# Fitting a minibinder to plant RPABC3

A phenylalanine on a long loop offers its ring to the binder at one side of this site, beside a stretch of β-sheet. The target is green plant RPABC3, a subunit shared by RNA polymerases I, II and III.

Target sequence: MSKSQVLEDIFEVQEKDPDGKKFDKVSRIKARSDLYEMDLVLDINVDVFPVEVGDKLVICLANTLNLDGTPSSATFDASFVSGKRTLMDNFDYVMHGKVFKFKDNSSSGQLKADVYVSYGGLLMQLTGDPKRLEDLDVDQNIYLLVRKV

Starting 94-residue binder: SEEDEELDEYLEEYAEELSPEEKKIFRKVVEKIKKDEELREELVKILKAEGIEPINVQISPKGEIVYGVVYFDEEGERRYLTLARIPVDFSSSQ

Predicted starting complex, target first:
């Protein structure tokens, strides 16, 4: 079954580069969604999309950029940005990657899952209720779409 | 933190699939492409056509497609190299 959005939520950035800057142009942020109690760790190209502690970010995960939900290419296709209305039209920062790990983290006294994504070597960990994350599968191609609130 | 350590462990495991010799070759290639903007642009076209996973892609607020590579230097530190920035025009969308 195909749908364009797997997850959308608002995360507040709580930490930026807590262990020191990872490398030039890239920062690791830690952010939290209070509404759904999710935690996010994300490598972001801050040369392209500056982020500071206290920023509120709309974070969207989608399996296709097509607004009608039909499948898109397994690789990013620049033609999406040159003439076609897509999910990207509502966001300011987009990355394409692959889910590489799904980990049960329920030993913390609540049902929790960790999902790990690589966007060409820029990494994401999303932690939350397994029911919120159940549509994310290992080896799935995924888009990350971000805008500031 | 534990989240940072787990993410970094994944990247280290990925890097360990390359032999020491392959890592040296990769670093030499990256150093050459840093010095030649036209070569970087041609490399992006080739890598994208081949579906090479180390390429990351971002859309910027300025309406640019940014292609980059994450690699490890001789000291084992992660580095980021911008391969290309290609302006696009979102406003022409129907």
């Amino acid at each position: 079954m195909s749908k364009s959005q797997v997850l959308e939520d608002i995360f507040e950035v709580q930490e930026k580069d807590p262990d020191g800057k990872k490398f030039d142009k890239v920062s690791r942020i830690k952010a939290r969604s209070d509404l759904y109690e999710m935690d996010l760790v994300l490598d972001i190209n801050v040369d392209v999309f500056p982020v500071e502690v206290g920023d509120k970010l709309v974070i969207c995960l989608a399996n296709t950029l097509n607004l009608d939900g039909t499948p898109s290419s397994a690789t990013f296709d620049a033609s999406f940005v040159s003439g076609k209305r897509t999910l990207m039209d509502n966001f300011d920062y987009v990355m394409h990657g692959k889910v590489f790990k799904f980990k049960d983290n329920s030993s913390s006294g609540q049902l929790k899952a960790d999902v790990y994504v690589s966007y060409g070597g820029l990494l994401m960990q999303l932690t939350g209720d397994p029911k919120r994350l159940e549509d994310l599968d290992v080896d799935q191609n995924i888009y990350l779409l971000v805008r500031k609130v | 933190s534990e989240e940072d350590e787990e993410l970094d462990e994944y990247l280290e495991e990925y890097a360990e699939e390359l032999s020491p010799e392959e890592k040296k070759i990769f670093r030499k290639v990256v150093e050459k492409i840093k010095k030649d903007e036209e070569l970087r642009e041609e490399l992006v076209k080739i890598l994208k056509a081949e579906g090479i996973e180390p390429i990351n892609v971002q859309i910027s607020p300025k309406g640019e497609i940014v292609y980059g590579v994450v690699y490890f230097d001789e000291e084992g530190e992660r580095r980021y190299l911008t391969l290309a920035r290609i302006p696009v025009d979102f406003s022409s969308s129907q």

Every structure and binding effect described here is predicted by computer, not measured. Substitutions are in the binder, and each design is compared with the parent, the best design so far.

## The binder's strands and their surroundings

Q: Binder Arg78 forms a salt bridge with target Asp43, and Tyr80 lies against target Phe23, Val26 and Leu122. Val88 meets target Val81, and Gln94 grazes target Gly83. What do R78Q, Y80E, V88E and Q94I do?

A: The design scores below the parent, with no reliable pose. Losing both a charge pair and an aromatic ring may be responsible.

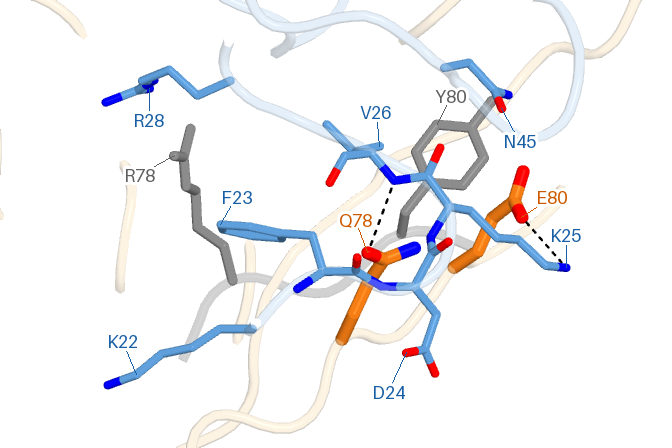
Y80E and R78Q near target Phe23, Val26 and Arg28, with old side chains gray, new ones orange and target residues blue. In every panel, a dashed line is a polar contact in that particular model; the text follows the consensus of the predictions, so the two can differ.

Q: Ser60, on the first strand, touches target Val48. How does S60M fare?

A: It is more likely to bind, by the model, and becomes the parent. Methionine keeps target Val48 and reaches target Tyr93, while Pro61 gains target Met88. The added nonpolar packing probably outweighs polar contacts lost at the binder's N-terminus.

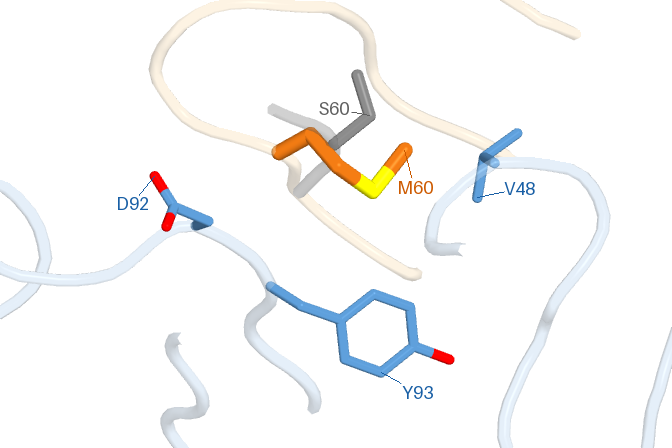
S60M beside target Val48 and Tyr93.

Q: Pro61 rests on target Met88 and Asp92, and Val70 on target Gly121 and Leu122. What follows from P61T with V70M?

A: The pair scores below the parent. The binder shifts, and Thr61 hydrogen-bonds to the target backbone at Phe91 and Asp92. Those bonds may not repay the loss of proline's rigidity or methionine's extra bulk.

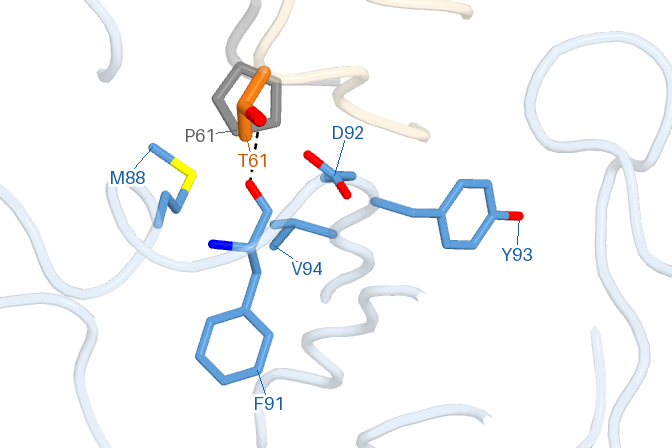
P61T beside target Met88, Phe91 and Asp92.

Q: Val57 contacts target Phe76, Tyr80 covers target Val26, Arg85 pairs with target Asp47, and Gln94 has no lasting partner. What about V57A, Y80T, R85W and Q94T?

A: Binding is far less likely, by the model, which cannot place the binder confidently. Two smaller side chains and a missing salt bridge could each contribute.

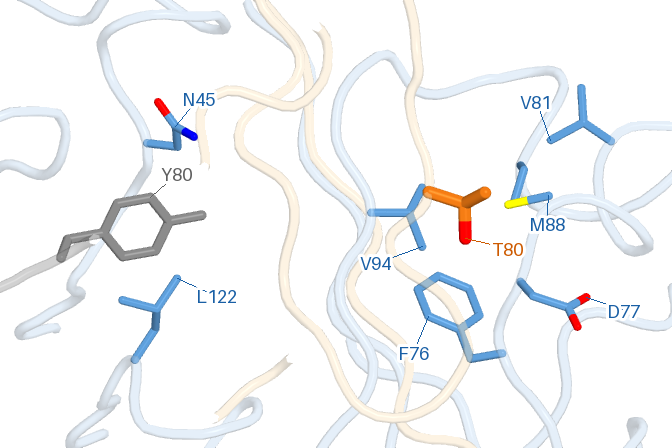
Y80T, overlaid on the parent's pose, with target Asn45, Phe76 and Leu122.

Q: Tyr14 hydrogen-bonds to target Gly121, and Ile65 skims target Ala78 and Val81. Arg78 and Tyr80 still meet target Asp43 and Val26, respectively. Where do Y14H, I65V, R78K and Y80E land?

A: Far below the parent, without a dependable pose. Lysine preserves the charge, so glutamate on a partly nonpolar patch is a suspect, though not an isolated one.

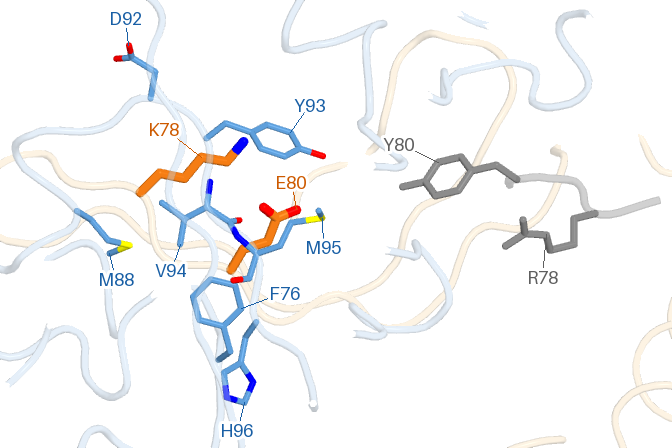
R78K and Y80E, overlaid on the parent's pose, with target Phe76, Tyr93 and Met95.

Q: Asp73, on the second strand, makes no consistent target contact. Does D73N matter?

A: It scores far below the parent, and its placement is uncertain. The contacts do not explain this; perhaps the charge supports the binder's own fold.

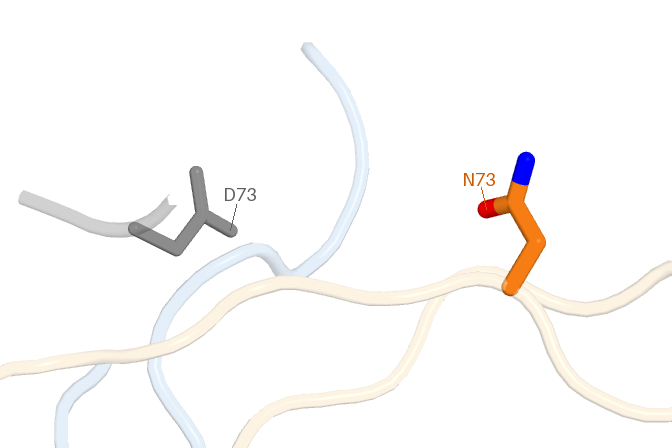
D73N, overlaid on the parent's pose, with no target residue near enough to draw.

Q: Val66 sits against target Val48. What does the similarly shaped threonine of V66T do?

A: The model finds binding less likely. The pose moves and Thr66 only brushes target Asn45 and Val48, although Lys62 gains a salt bridge to target Asp92. The hydroxyl seemingly costs packing without earning a hydrogen bond.

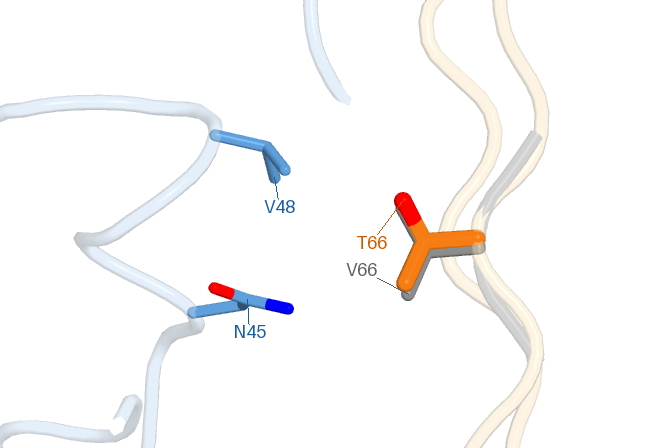
V66T beside target Asn45 and Val48.

Q: Asn56 hydrogen-bonds to the backbone of target Gly120, Met60 meets target Val48 and Tyr93, and Val70 meets target Leu122. Tyr10 now lacks a regular contact. How do Y10F, N56S, M60K and V70K compare?

A: They score far below the parent, and no trustworthy pose emerges. Placing two lysines against nonpolar surfaces is plausibly costly, as is shortening Asn56.

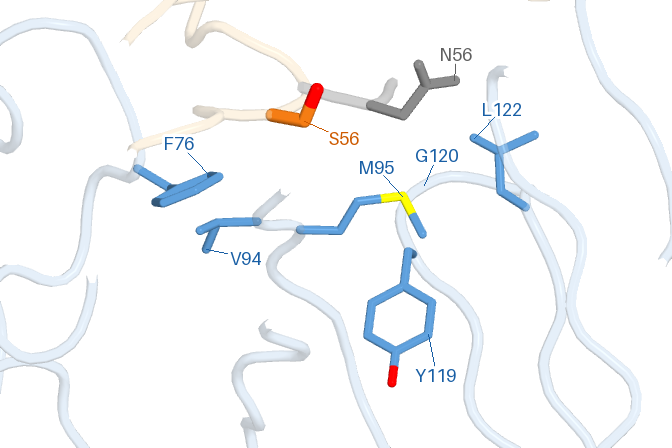
N56S, overlaid on the parent's pose, near target Gly120 and Leu122.

Q: With Val57 on target Phe76 and Met60 on target Val48 and Tyr93, what comes of V57A and M60R?

A: The design is less likely to bind, by the model. In an altered pose, Ala57 still touches target Phe76, but Arg60 merely grazes target Asp92, and Phe90 leaves target Val81. Losing methionine's packing is a likely cause.

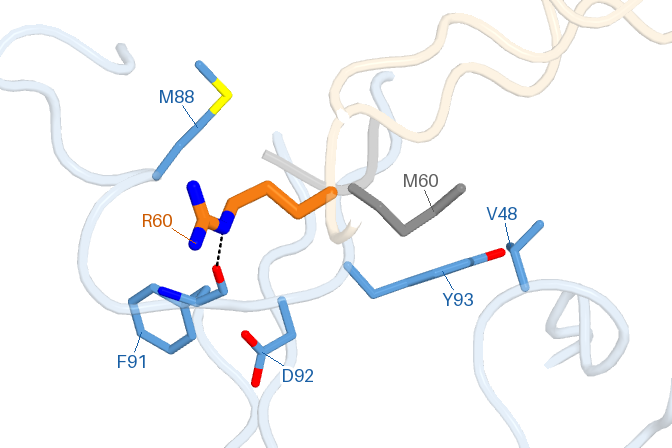
M60R near target Val48, Asp92 and Tyr93.

Q: Val70 lies on target Gly121 and Leu122, while Arg78 leans on target Phe23 and pairs with target Asp43. What happens with V70L and R78Q?

A: This design falls far below the parent and cannot be placed reliably. Neutral glutamine cannot keep the salt bridge, though crowding by leucine might also matter.

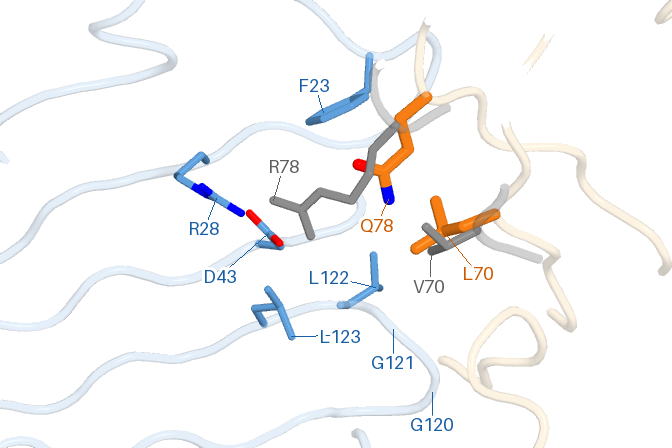
R78Q and V70L near target Phe23, Asp43 and Leu122.

Q: Back at Val66, against target Val48, how does V66Q do?

A: It scores about level with the parent, which stays. Gln66 hydrogen-bonds to target Asn45. Unlike threonine, it apparently reaches a polar partner that offsets the lost packing.

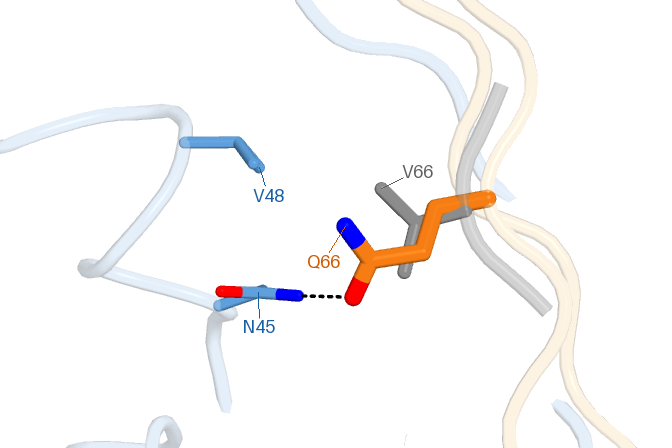
V66Q beside target Asn45 and Val48.

Q: Ile55 just reaches target Gly120, and Tyr80 covers target Lys25, Val26 and Leu122. What do I55L and Y80R bring?

A: Predicted binding becomes far less likely, with no convincing pose. Arginine may replace the ring poorly beside the target's positive Lys25, although I55L could share the blame.

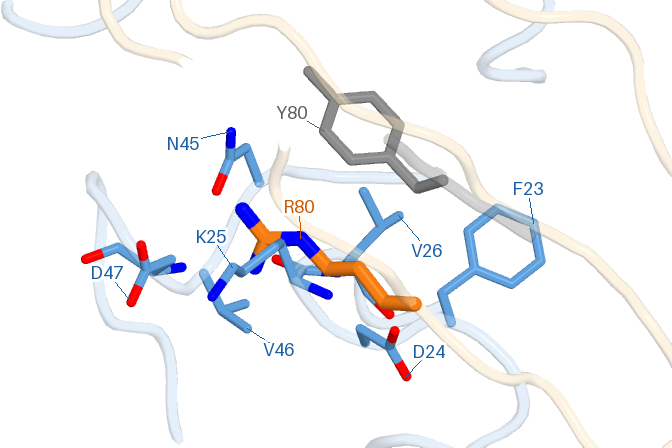
Y80R, overlaid on the parent's pose, near target Phe23, Lys25 and Val26.

## Around the target's Phe76 loop

Q: Lys48, on the third helix, lightly touches target Ala78, and Ala84 has no regular target partner. What of K48E with A84L?

A: It scores below the parent. The pose shifts, yet neither new residue holds a target contact, so the cause is unclear.

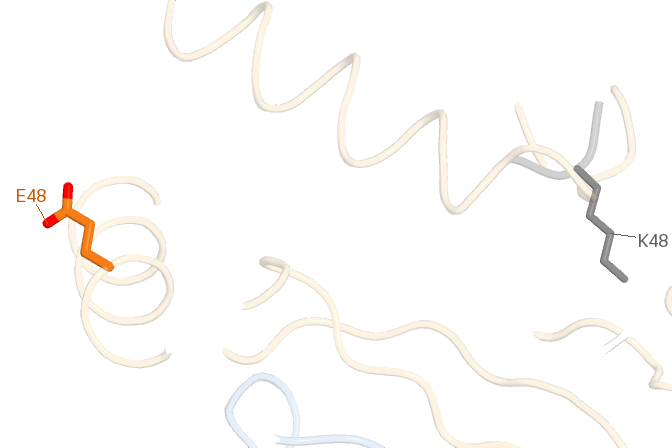
K48E, with the parent overlaid on the new pose and no target residue near enough to draw.

Q: Tyr67 grazes target Ala78, while Ser92 makes no lasting contact. How do Y67F and S92E turn out?

A: The design scores far above the parent and replaces it. The binder resettles with Phe67 on target Phe76, Leu18 on target Thr75 and Phe76, and Glu21 hydrogen-bonded to target Ser82. Removing the hydroxyl plausibly lets the rings pack together. Glu92 finds no stable partner, but its contribution cannot be excluded.

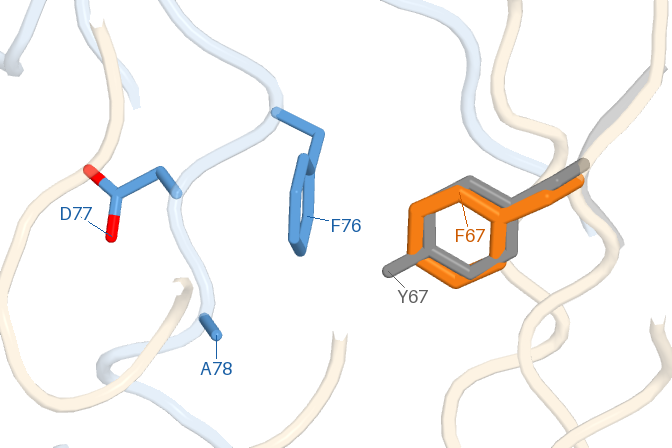
Y67F beside target Phe76 and Ala78.

Q: Glu22 now hydrogen-bonds to target Thr75 and the backbone of target Asp77 and Ala78. Pro54 skims target Gly120, Ile59 nestles among target Phe76, Phe80 and Met88, and Arg85 pairs with target Asp47. What do E22F, P54S, I59M and R85H change?

A: Binding is less likely, by the model. Met59 keeps its packing and Ser54 meets target Gly120, but Phe22 loses the hydrogen bonds, His85 loses the salt bridge, and Leu18 leaves the target loop. Those losses probably dominate.

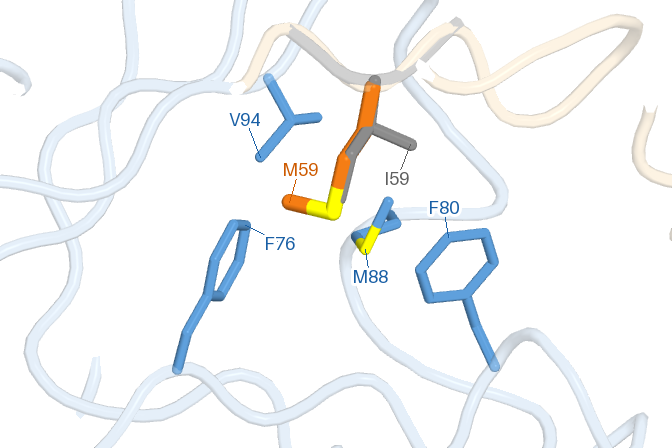
I59M among target Phe76, Phe80, Met88 and Val94.

Q: Phe90 has no persistent target contact in this parent. Does F90L matter?

A: The prediction hardly moves, and the parent stays. Leu90 is similarly unengaged, which may explain the tolerance.

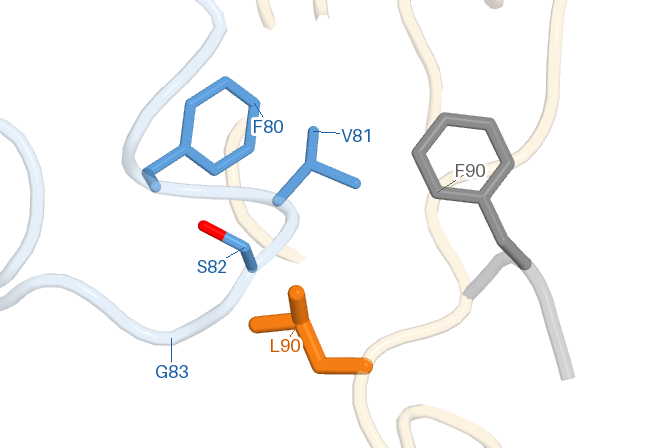
F90L, with the parent overlaid on the new pose, near target Phe80 and Val81.

## Around the target's Gly120, Gly121 and Phe23

Q: Glu53 rests on target Gly121, Glu17 brushes target Thr75, and neither Tyr10 nor Ile52 holds a contact. What results from Y10W, E17N, I52Y and E53P?

A: The design scores above the parent, and all four substitutions carry forward. None makes a firm contact, but Pro54, Asn56 and Val70 gain packing on target Gly120, Leu122 and Phe23, respectively. The benefit looks indirect, perhaps through proline stiffening its loop.

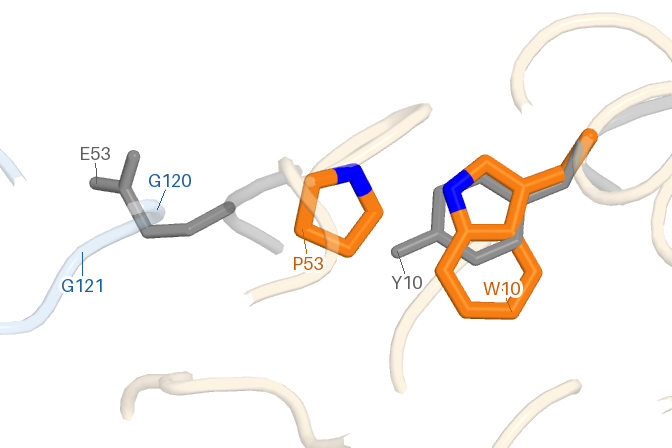
E53P and Y10W, with target Gly120 and Gly121.

Q: Asn56 hydrogen-bonds to target Gly120, Val66 grazes target Val48, Arg78 pairs with target Asp43, and Tyr80 covers target Phe23, Val26 and Leu122. How do N56D, V66L, R78Y and Y80S fare?

A: They score far below the parent. Leu66 sits on target Val48 and Tyr78 on target Phe23, but the hydrogen bond, the salt bridge and most packing at position 80 disappear, which likely explains the drop.

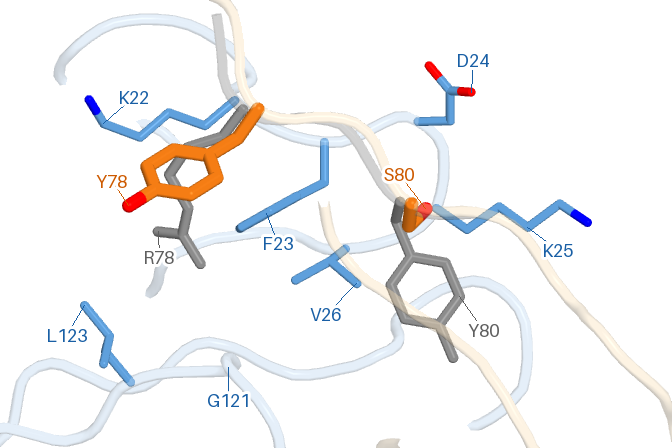
R78Y and Y80S near target Phe23, Val26 and Gly121.

## The whole interface

The best design carries S60M, Y67F, S92E, Y10W, E17N, I52Y and E53P. It scores far above the start, with a confidently predicted interface.

Final sequence: SEEDEELDEWLEEYAENLSPEEKKIFRKVVEKIKKDEELREELVKILKAEGYPPINVQIMPKGEIVFGVVYFDEEGERRYLTLARIPVDFSESQ

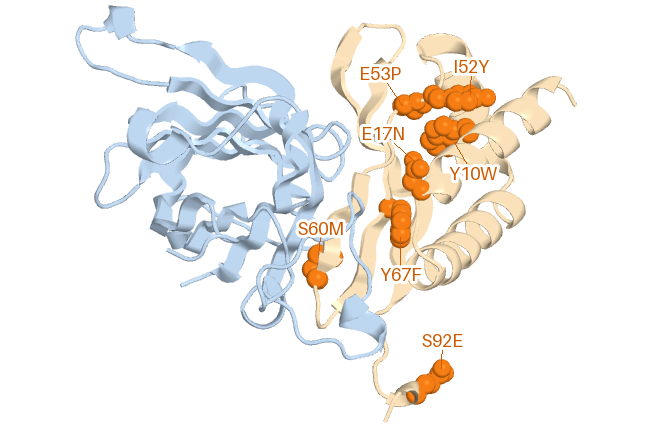
The final complex, with the target pale blue, the binder pale orange and substituted side chains as orange spheres.

The predictions favor nonpolar side chains around target Phe76, supplied by binder Leu18, Val57, Ile59 and Phe67, and methionine at binder position 60 to span target Val48 and Tyr93. Hydrogen bonds frame this core, from binder Glu22, Asn56 and the Ile59 backbone to the target's backbone.

They also favor binder Arg78 and Arg85 opposite target Asp43 and Asp47, and aromatic Tyr80 over target Phe23, Val26 and Leu122. Every design replacing one of these three scores below its parent, though none is changed alone.

Binder position 66 accepts valine or glutamine more readily than threonine. The model's results argue against charges at binder positions 60, 70 and 80, and against assuming that a residue without target contacts, such as Asp73, is free to change.